# Substitutions in a minibinder against Coxiella burnetii CbuK_0265

A tyrosine on a strand marks the binding site of UPF0102 protein CbuK_0265 from Coxiella burnetii. Beside it lies a target helix bearing both basic and hydrophobic side chains. The binder is a 63-residue miniprotein with two helices. All structures and outcomes here are predictions, drawn from modelled interfaces rather than from measurement.

Target sequence: MFSLTQKIGFNAEKTACRYLQKQGLSFITKNFRYKQGEIDLIMSDQSILVFIEVRYRRFSDFIHPVATVTPLKQRRLIKTELHYLQKHRLLDKISCRFDIVGITADRQITWIKNAIEVEY

Starting binder: QSRFYVPLSGPDQEIYRRMLRRIGEAREAAEAAGIDHAETDDDNTPFDREAEALFAFLRARRQ

The predicted pose of the binder on its target:
Amino acid sequence: MFSLTQKIGFNAEKTACRYLQKQGLSFITKNFRYKQGEIDLIMSDQSILVFIEVRYRRFSDFIHPVATVTPLKQRRLIKTELHYLQKHRLLDKISCRFDIVGITADRQITWIKNAIEVEY
Amino acid sequence: QSRFYVPLSGPDQEIYRRMLRRIGEAREAAEAAGIDHAETDDDNTPFDREAEALFAFLRARRQ
Repeated sequence: MFSLTQKIGFNAEKTACRYLQKQGLSFITKNFRYKQGEIDLIMSDQSILVFIEVRYRRFSDFIHPVATVTPLKQRRLIKTELHYLQKHRLLDKISCRFDIVGITADRQITWIKNAIEVEY
Repeated sequence: QSRFYVPLSGPDQEIYRRMLRRIGEAREAAEAAGIDHAETDDDNTPFDREAEALFAFLRARRQ
């Protein structure tokens, strides 16, 4: 039997994937890792490659999902994204974006396109 | 829409493409050499150095 934590984490990513598929995106892979970075979902939106971070929140409050991704986390995600693009020989050949999907326990979904694009 | 797609003038575009190529070569060389990421946690691999160089280049063009 899976732990409760594993079940919760798996359901959030699966829920996000199904939601995005209904929005027209196609699944490519999940849980792509490079060192300390991990990208939860990688999907395509026609000719655009979409990297997705899934954020699960327990109850009630749904504060801006971008605020939950620290600058350090963003840099690790960007390096992981760069690694993926190079590995698949896409580095200067395809349009990409990085989205955040927030899911609450009552399954409300907030989809922020291009959430990791502005740096300070 | 990609953070790695930057509209640049001709000379800067050539530098940019070369940096992307160097990043790819660094990753492939490390993989071919069997570098064990579990043995070190330093951000000092050739790939990491080339990636940081690219980030610095892009930051300079965005300001």

In the starting complex this tyrosine, target Y34, meets binder H37, F47 and D48. Binder helix 2 runs along target R75, I78, K79 and L82, while helix 1 reaches target Q86 and the loop bearing R89, L91 and D92. Each step modifies the incumbent, the best design so far, and is compared with it.

(1) Substituting F to K at position 47, in helix 2, lowers predicted affinity. The phenylalanine rests against target Y34, L82 and H83, whereas the lysine variant cannot be placed reliably on the target. A flexible, charged side chain is probably a poor replacement for a ring in this largely nonpolar patch. F47 stays.

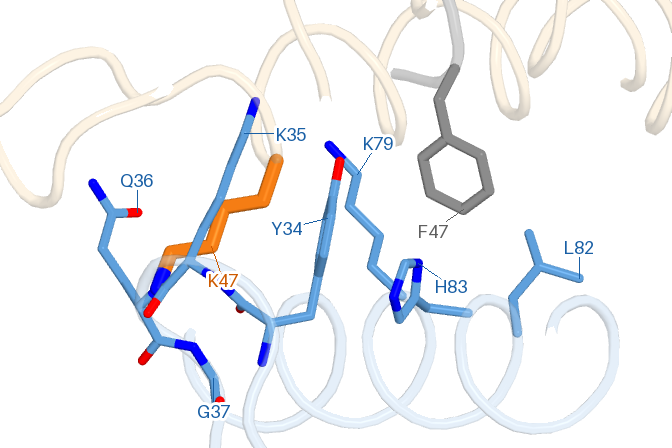
F to K at position 47, overlaid on the earlier pose, with the old side chain gray, the new one orange, and target residues including Y34, L82 and H83 blue. These views use one predicted model apiece and draw its polar contacts as dashes; the text goes by what most predictions agree on, which may be fewer bonds.

(2) With L to N at position 54, also in helix 2, the design ranks lower and is set aside. The leucine only grazes target L82, yet the variant has no dependable binding pose. Asparagine is polar and a weak helix former, so it may disturb the helix or the hydrophobic surface facing L82.

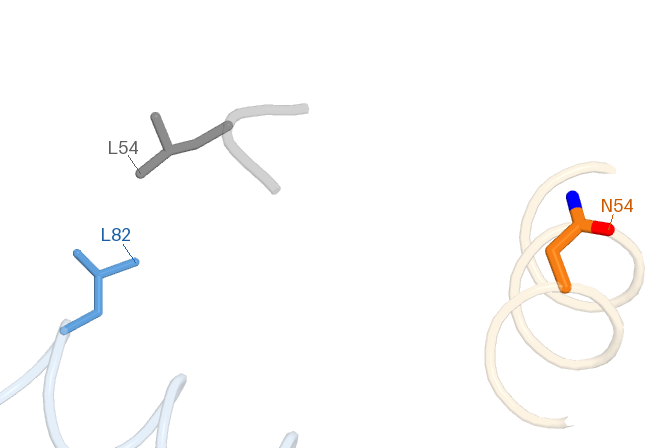
L to N at position 54, overlaid on the earlier pose beside target L82.

(3) The substitution R to H at position 17, in helix 1, is predicted to be harmless. Both side chains make only marginal contact with target D92, which suggests that little depends on a positive charge here. The incumbent is unchanged.

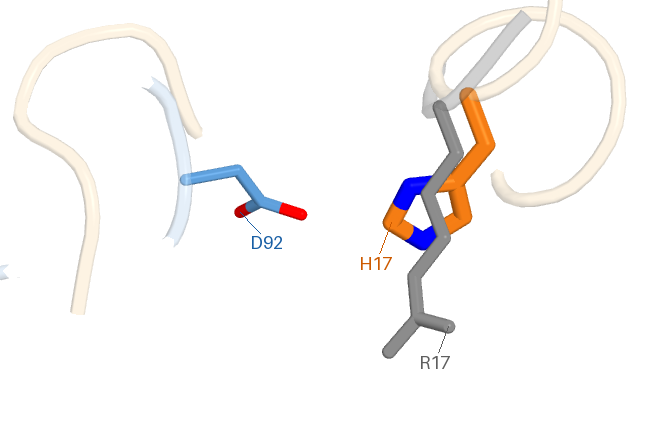
R to H at position 17, with target D92.

(4) Predicted affinity falls with D to Y at position 42, in the loop between the helices. The aspartate lies just within reach of target K35, and the tyrosine variant yields no trustworthy complex. So slight a contact does not explain the result, although the acid may complement the lysine or help shape the loop. D42 is retained.

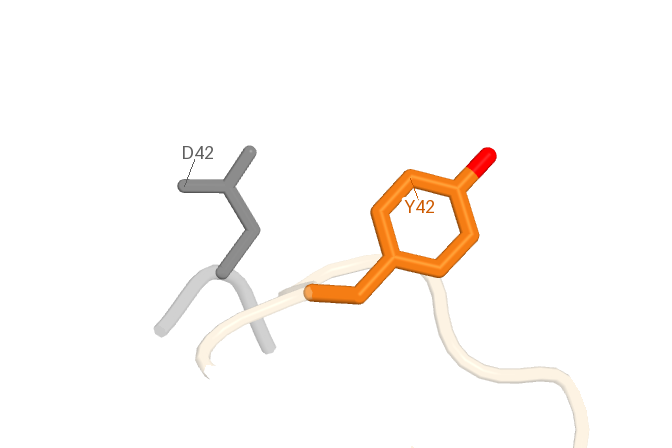
D to Y at position 42, overlaid on the earlier pose, with no target residue near enough to draw.

(5) This step combines Y to E at position 5, G to T at position 24 and D to M at position 48, and it is predicted to destabilize the complex. Binder Y5, in the N-terminal loop, brushes target D92, and G24 in helix 1 brushes target Q86. D48 in helix 2 hydrogen-bonds to target Y34 and forms salt bridges with K35 and K79, which methionine cannot reproduce. That loss is a plausible cause, but the variant's pose is uncertain and no substitution is isolated. None is kept.

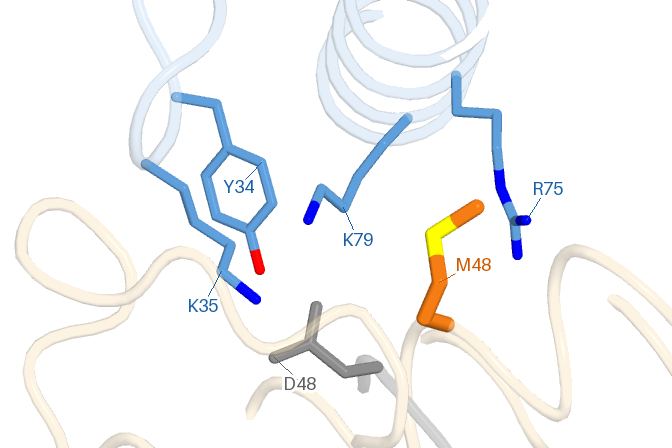
D to M at position 48, with target Y34, K35, R75 and K79.

(6) Predicted affinity rises with E to D at position 52, in helix 2. The shorter acid preserves the salt bridges to target R75 and K79 while giving up packing against K79. Elsewhere, target L91 contacts binder I23 instead of L20, binder R27 hydrogen-bonds to the backbone of target Q86, and the backbone of binder H37 bonds to target K35. Binder R3 loses its polar links to target E81 and I116. Aspartate may let the binder settle in a slightly different position. This variant becomes the incumbent.

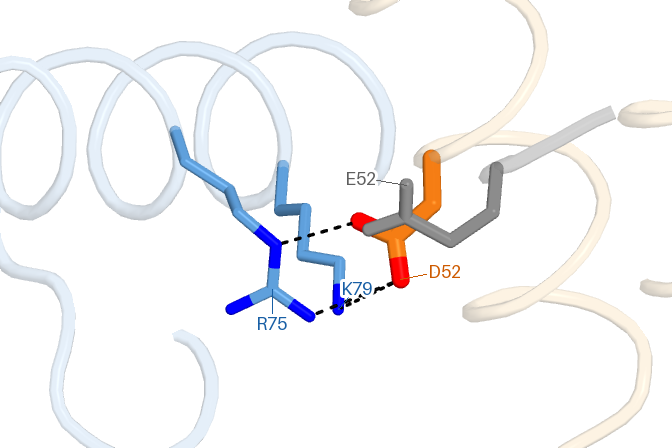
E to D at position 52, with target R75 and K79.

(7) Together, L to R at position 20, A to Q at position 38 and R to K at position 62 rank far lower. In the incumbent, L20 in helix 1 contacts target D92, and A38 in the connecting loop sits against target Y34. R62 in helix 2 lies against target Y120 and pairs with E117. No convincing pose emerges for the variant. Larger polar residues at 20 or 38 could crowd the interface, but the effects cannot be separated. The set is dropped.

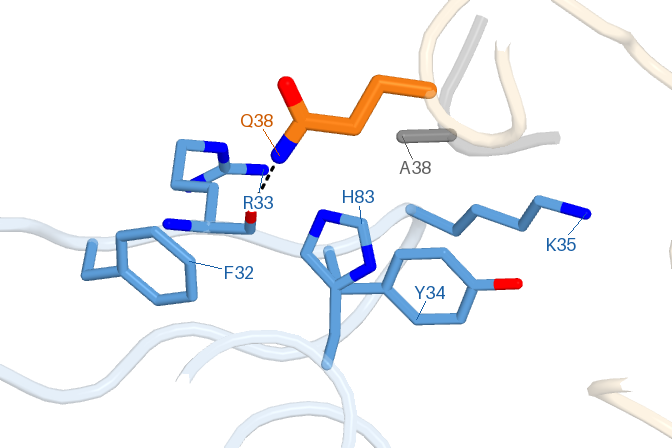
A to Q at position 38, with target residues including R33, Y34, K35 and H83.

(8) Changing R to Y at position 62 leaves predicted affinity about level. Tyrosine maintains contact with target Y120 but forfeits the salt bridge to E117, while binder E31 gains one to target R89. Either the E117 pairing contributes little or the shifts elsewhere offset its loss. The incumbent keeps R62.

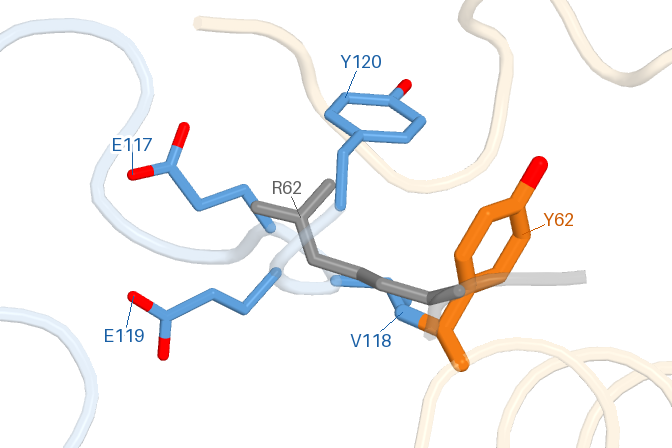
R to Y at position 62, with target E117, V118, E119 and Y120.

(9) Predicted affinity is far higher with R to G at position 27, in helix 1. The arginine packs against and hydrogen-bonds to target Q86, but it also brings its positive charge near target R89. Glycine hardly reaches Q86, and binder E31 now forms a hydrogen bond to Q86 and a salt bridge to R89. Binder H37 also gains contact with target Y34. Removing the arginine appears to open this patch to an acid that suits it better. The variant is the new incumbent.

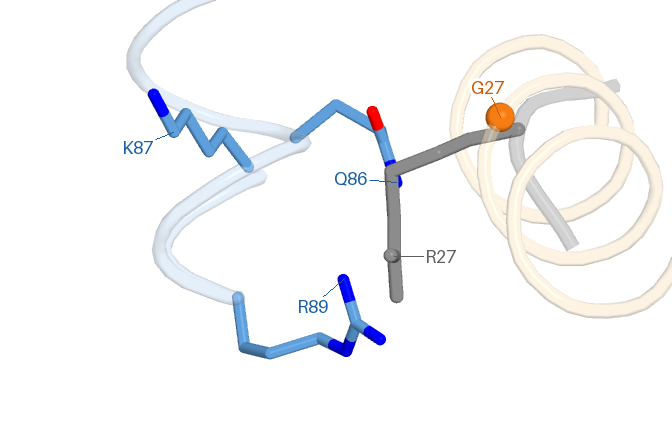
R to G at position 27, with target Q86, K87 and R89.

(10) The loop substitution T to W at position 40 probably ranks lower and is not adopted. Threonine and tryptophan each only skim target K35, so the large ring finds no additional surface. The contacts offer no clear reason for a decline.

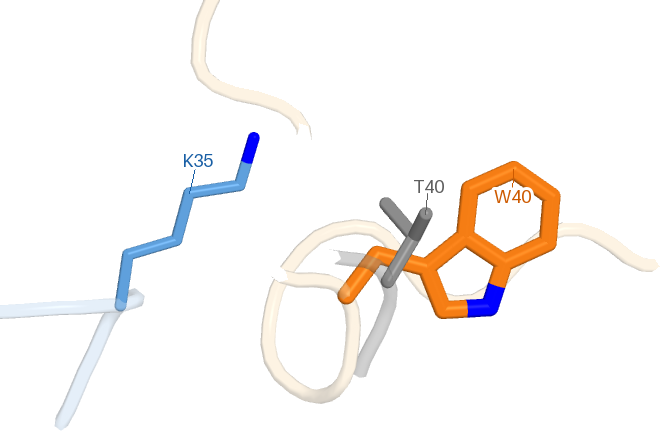
T to W at position 40, with target K35.

(11) In the same loop, A to D at position 38 is predicted to be neutral. Alanine lies against target Y34, whereas aspartate holds no consistent contact. Binder F4 and F47 also shed some packing, and binder R59 gains contact with target V118. The alanine's contact seems dispensable, but the incumbent stands.

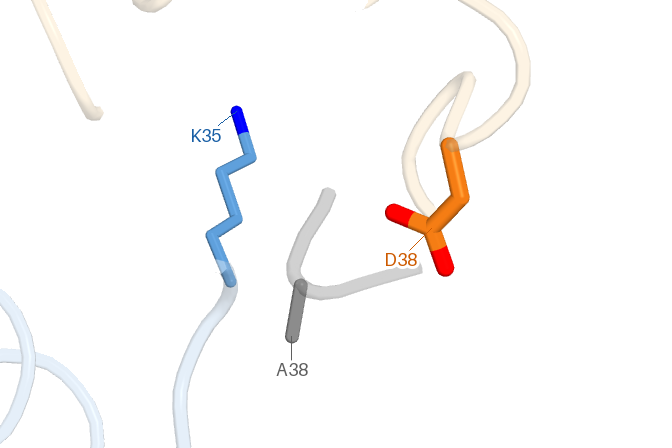
A to D at position 38, with the old binder overlaid on the new pose near target K35.

(12) The combination of R to L at position 3, Y to N at position 5 and H to L at position 37, all in loops, is predicted to stabilize the complex. Where R3 contacts only target C96, leucine also reaches I78 and L82. Position 5 trades packing on target F98 for a faint contact with N114. L37 keeps the backbone hydrogen bond to target K35 but no longer packs against Y34. Binder F4 exchanges target L82 for I116, and binder E28 loses its salt bridge to target R89. Better hydrophobic coverage by L3 is a reasonable explanation, though no variant tests it alone. All three substitutions are carried forward.

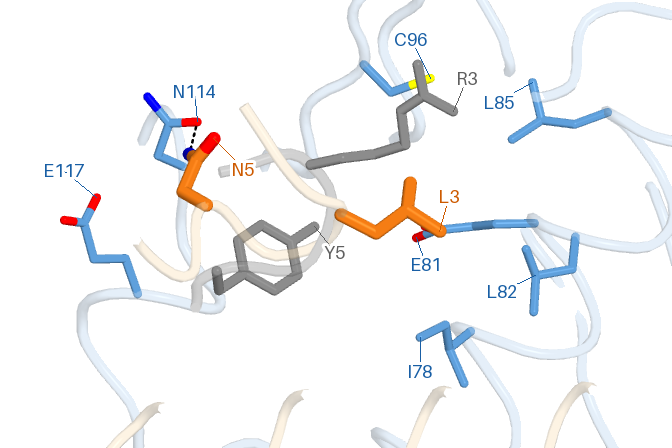
R to L at position 3 and Y to N at position 5, with target residues including I78, L82, C96 and N114.

(13) The ranking hardly moves with F to Y at position 55, in helix 2. Both rings lie across target Q74, R75 and I78, and tyrosine adds a hydrogen bond to the backbone of P71. The shared ring packing likely matters more, since a new hydrogen bond may only repay the cost of stripping water from the hydroxyl. F55 remains.

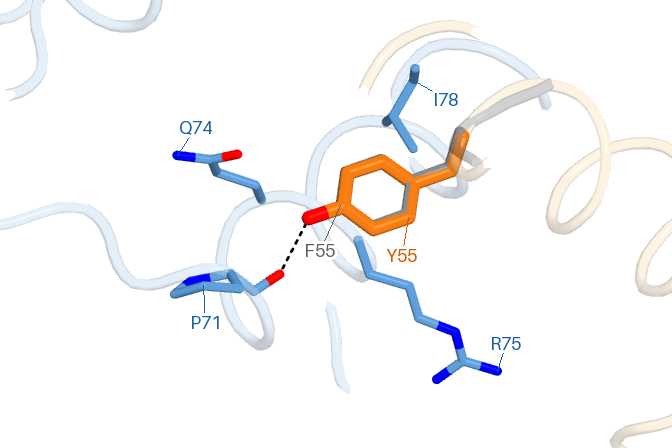
F to Y at position 55, with target P71, Q74, R75 and I78.

(14) Made alone, R to K at position 62 is predicted to be harmless. The incumbent's arginine now hydrogen-bonds to target Q74, while lysine lies against E117, V118 and Y120. This tolerance suggests that the drop in step 7 owes more to position 20 or 38, although the surrounding sequence has since changed. The incumbent is retained.

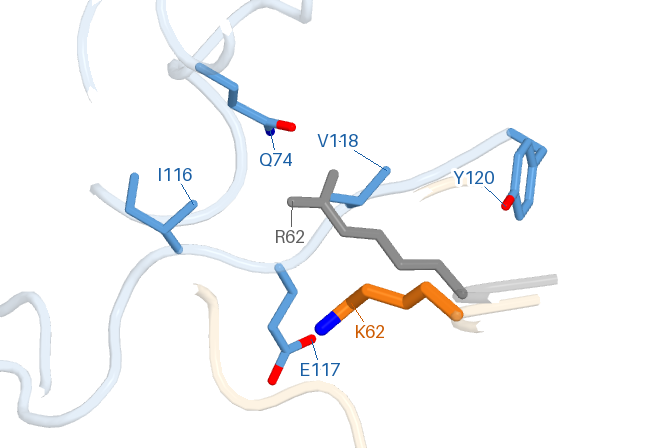
R to K at position 62, with target Q74, I116, E117, V118 and Y120.

(15) Predicted affinity is lower with I to M at position 23, in helix 1. Methionine keeps the contact with target L82 and extends to L91. Binder F4 gains packing and E28 regains its salt bridge to target R89, while binder R59 leaves target P71. These mostly added contacts do not account for the result, though the branched, less flexible isoleucine may fit better. I23 stays.

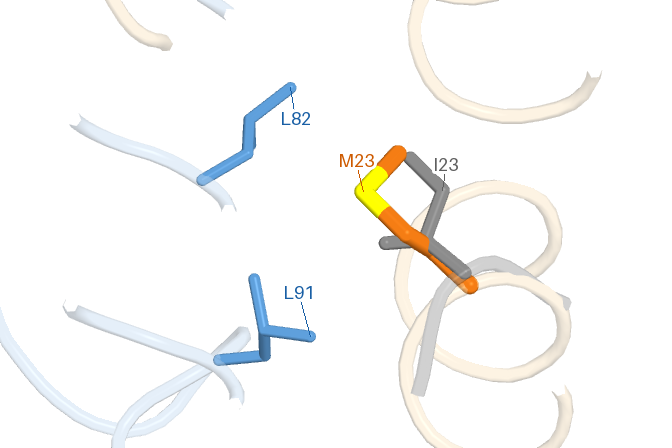
I to M at position 23, with target L82 and L91.

(16) Substituting L to D at position 54 is predicted to be very harmful. The leucine now packs against target L82, and the aspartate variant has no well-defined placement. As with asparagine in step 2, a short polar residue probably costs both hydrophobic contact and helix stability, and a charge here may add to the penalty. L54 is kept.

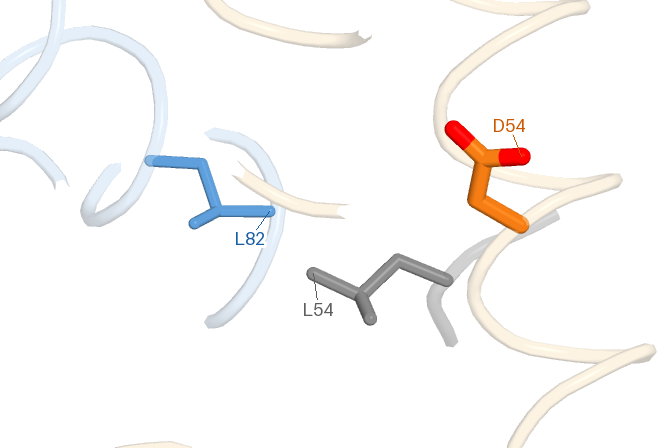
L to D at position 54, with target L82.

(17) With G to R at position 27, predicted affinity falls sharply. The restored arginine lies against target Q86 and K87. Binder E31 loses its hydrogen bond to Q86, F47 its packing on Q86, and D48 its packing on target K79. Together with step 9, this suggests that the long side chain obstructs a better arrangement around Q86. G27 stays.

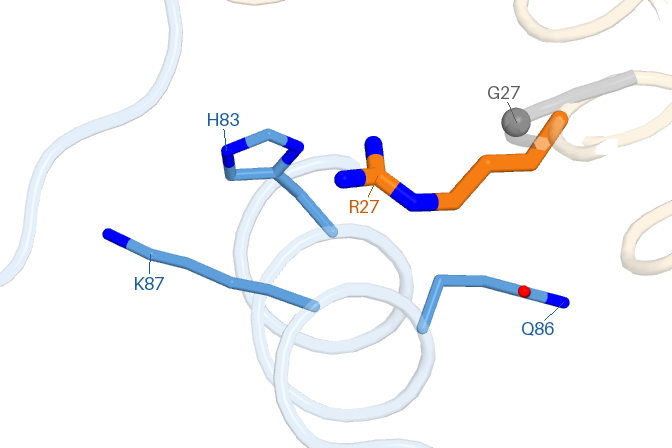
G to R at position 27, with target H83, Q86 and K87.

The best design overall is the incumbent from step 12, which ranks far higher than the start and has a confidently predicted interface. It carries R to L at position 3, Y to N at position 5, R to G at position 27, H to L at position 37 and E to D at position 52.

Final binder: QSLFNVPLSGPDQEIYRRMLRRIGEAGEAAEAAGIDLAETDDDNTPFDREADALFAFLRARRQ

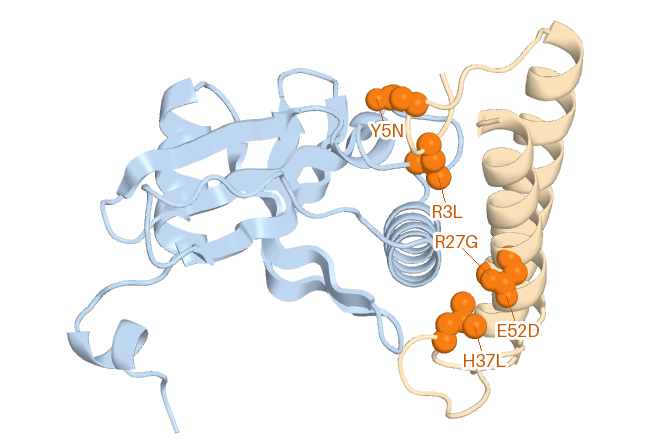
The final complex, with the target pale blue, the binder pale orange and the side chains that differ from the start shown as orange spheres.

The predictions favor a binder that covers target I78 and L82 with nonpolar side chains. In the final design these are L3 and F4 near the N terminus, isoleucine at 23, leucine at 54, a phenylalanine at 47 that also meets target Y34, and a ring at 55, where tyrosine serves about as well.

Around this core, they favor acids facing the target's basic residues. Binder D48 pairs with target K79 and hydrogen-bonds to Y34, aspartate is preferred to glutamate at 52 for bridging target R75 and K79, and the acidic connecting loop holds target K35. Glycine at 27 appears to leave room for binder E31 to engage target Q86 and R89.

Binder positions 17 and 62 tolerate the single substitutions tried. The predictions argue against arginine at 27, lysine at 47, asparagine or aspartate at 54, methionine at 23, tyrosine at 42 and probably tryptophan at 40.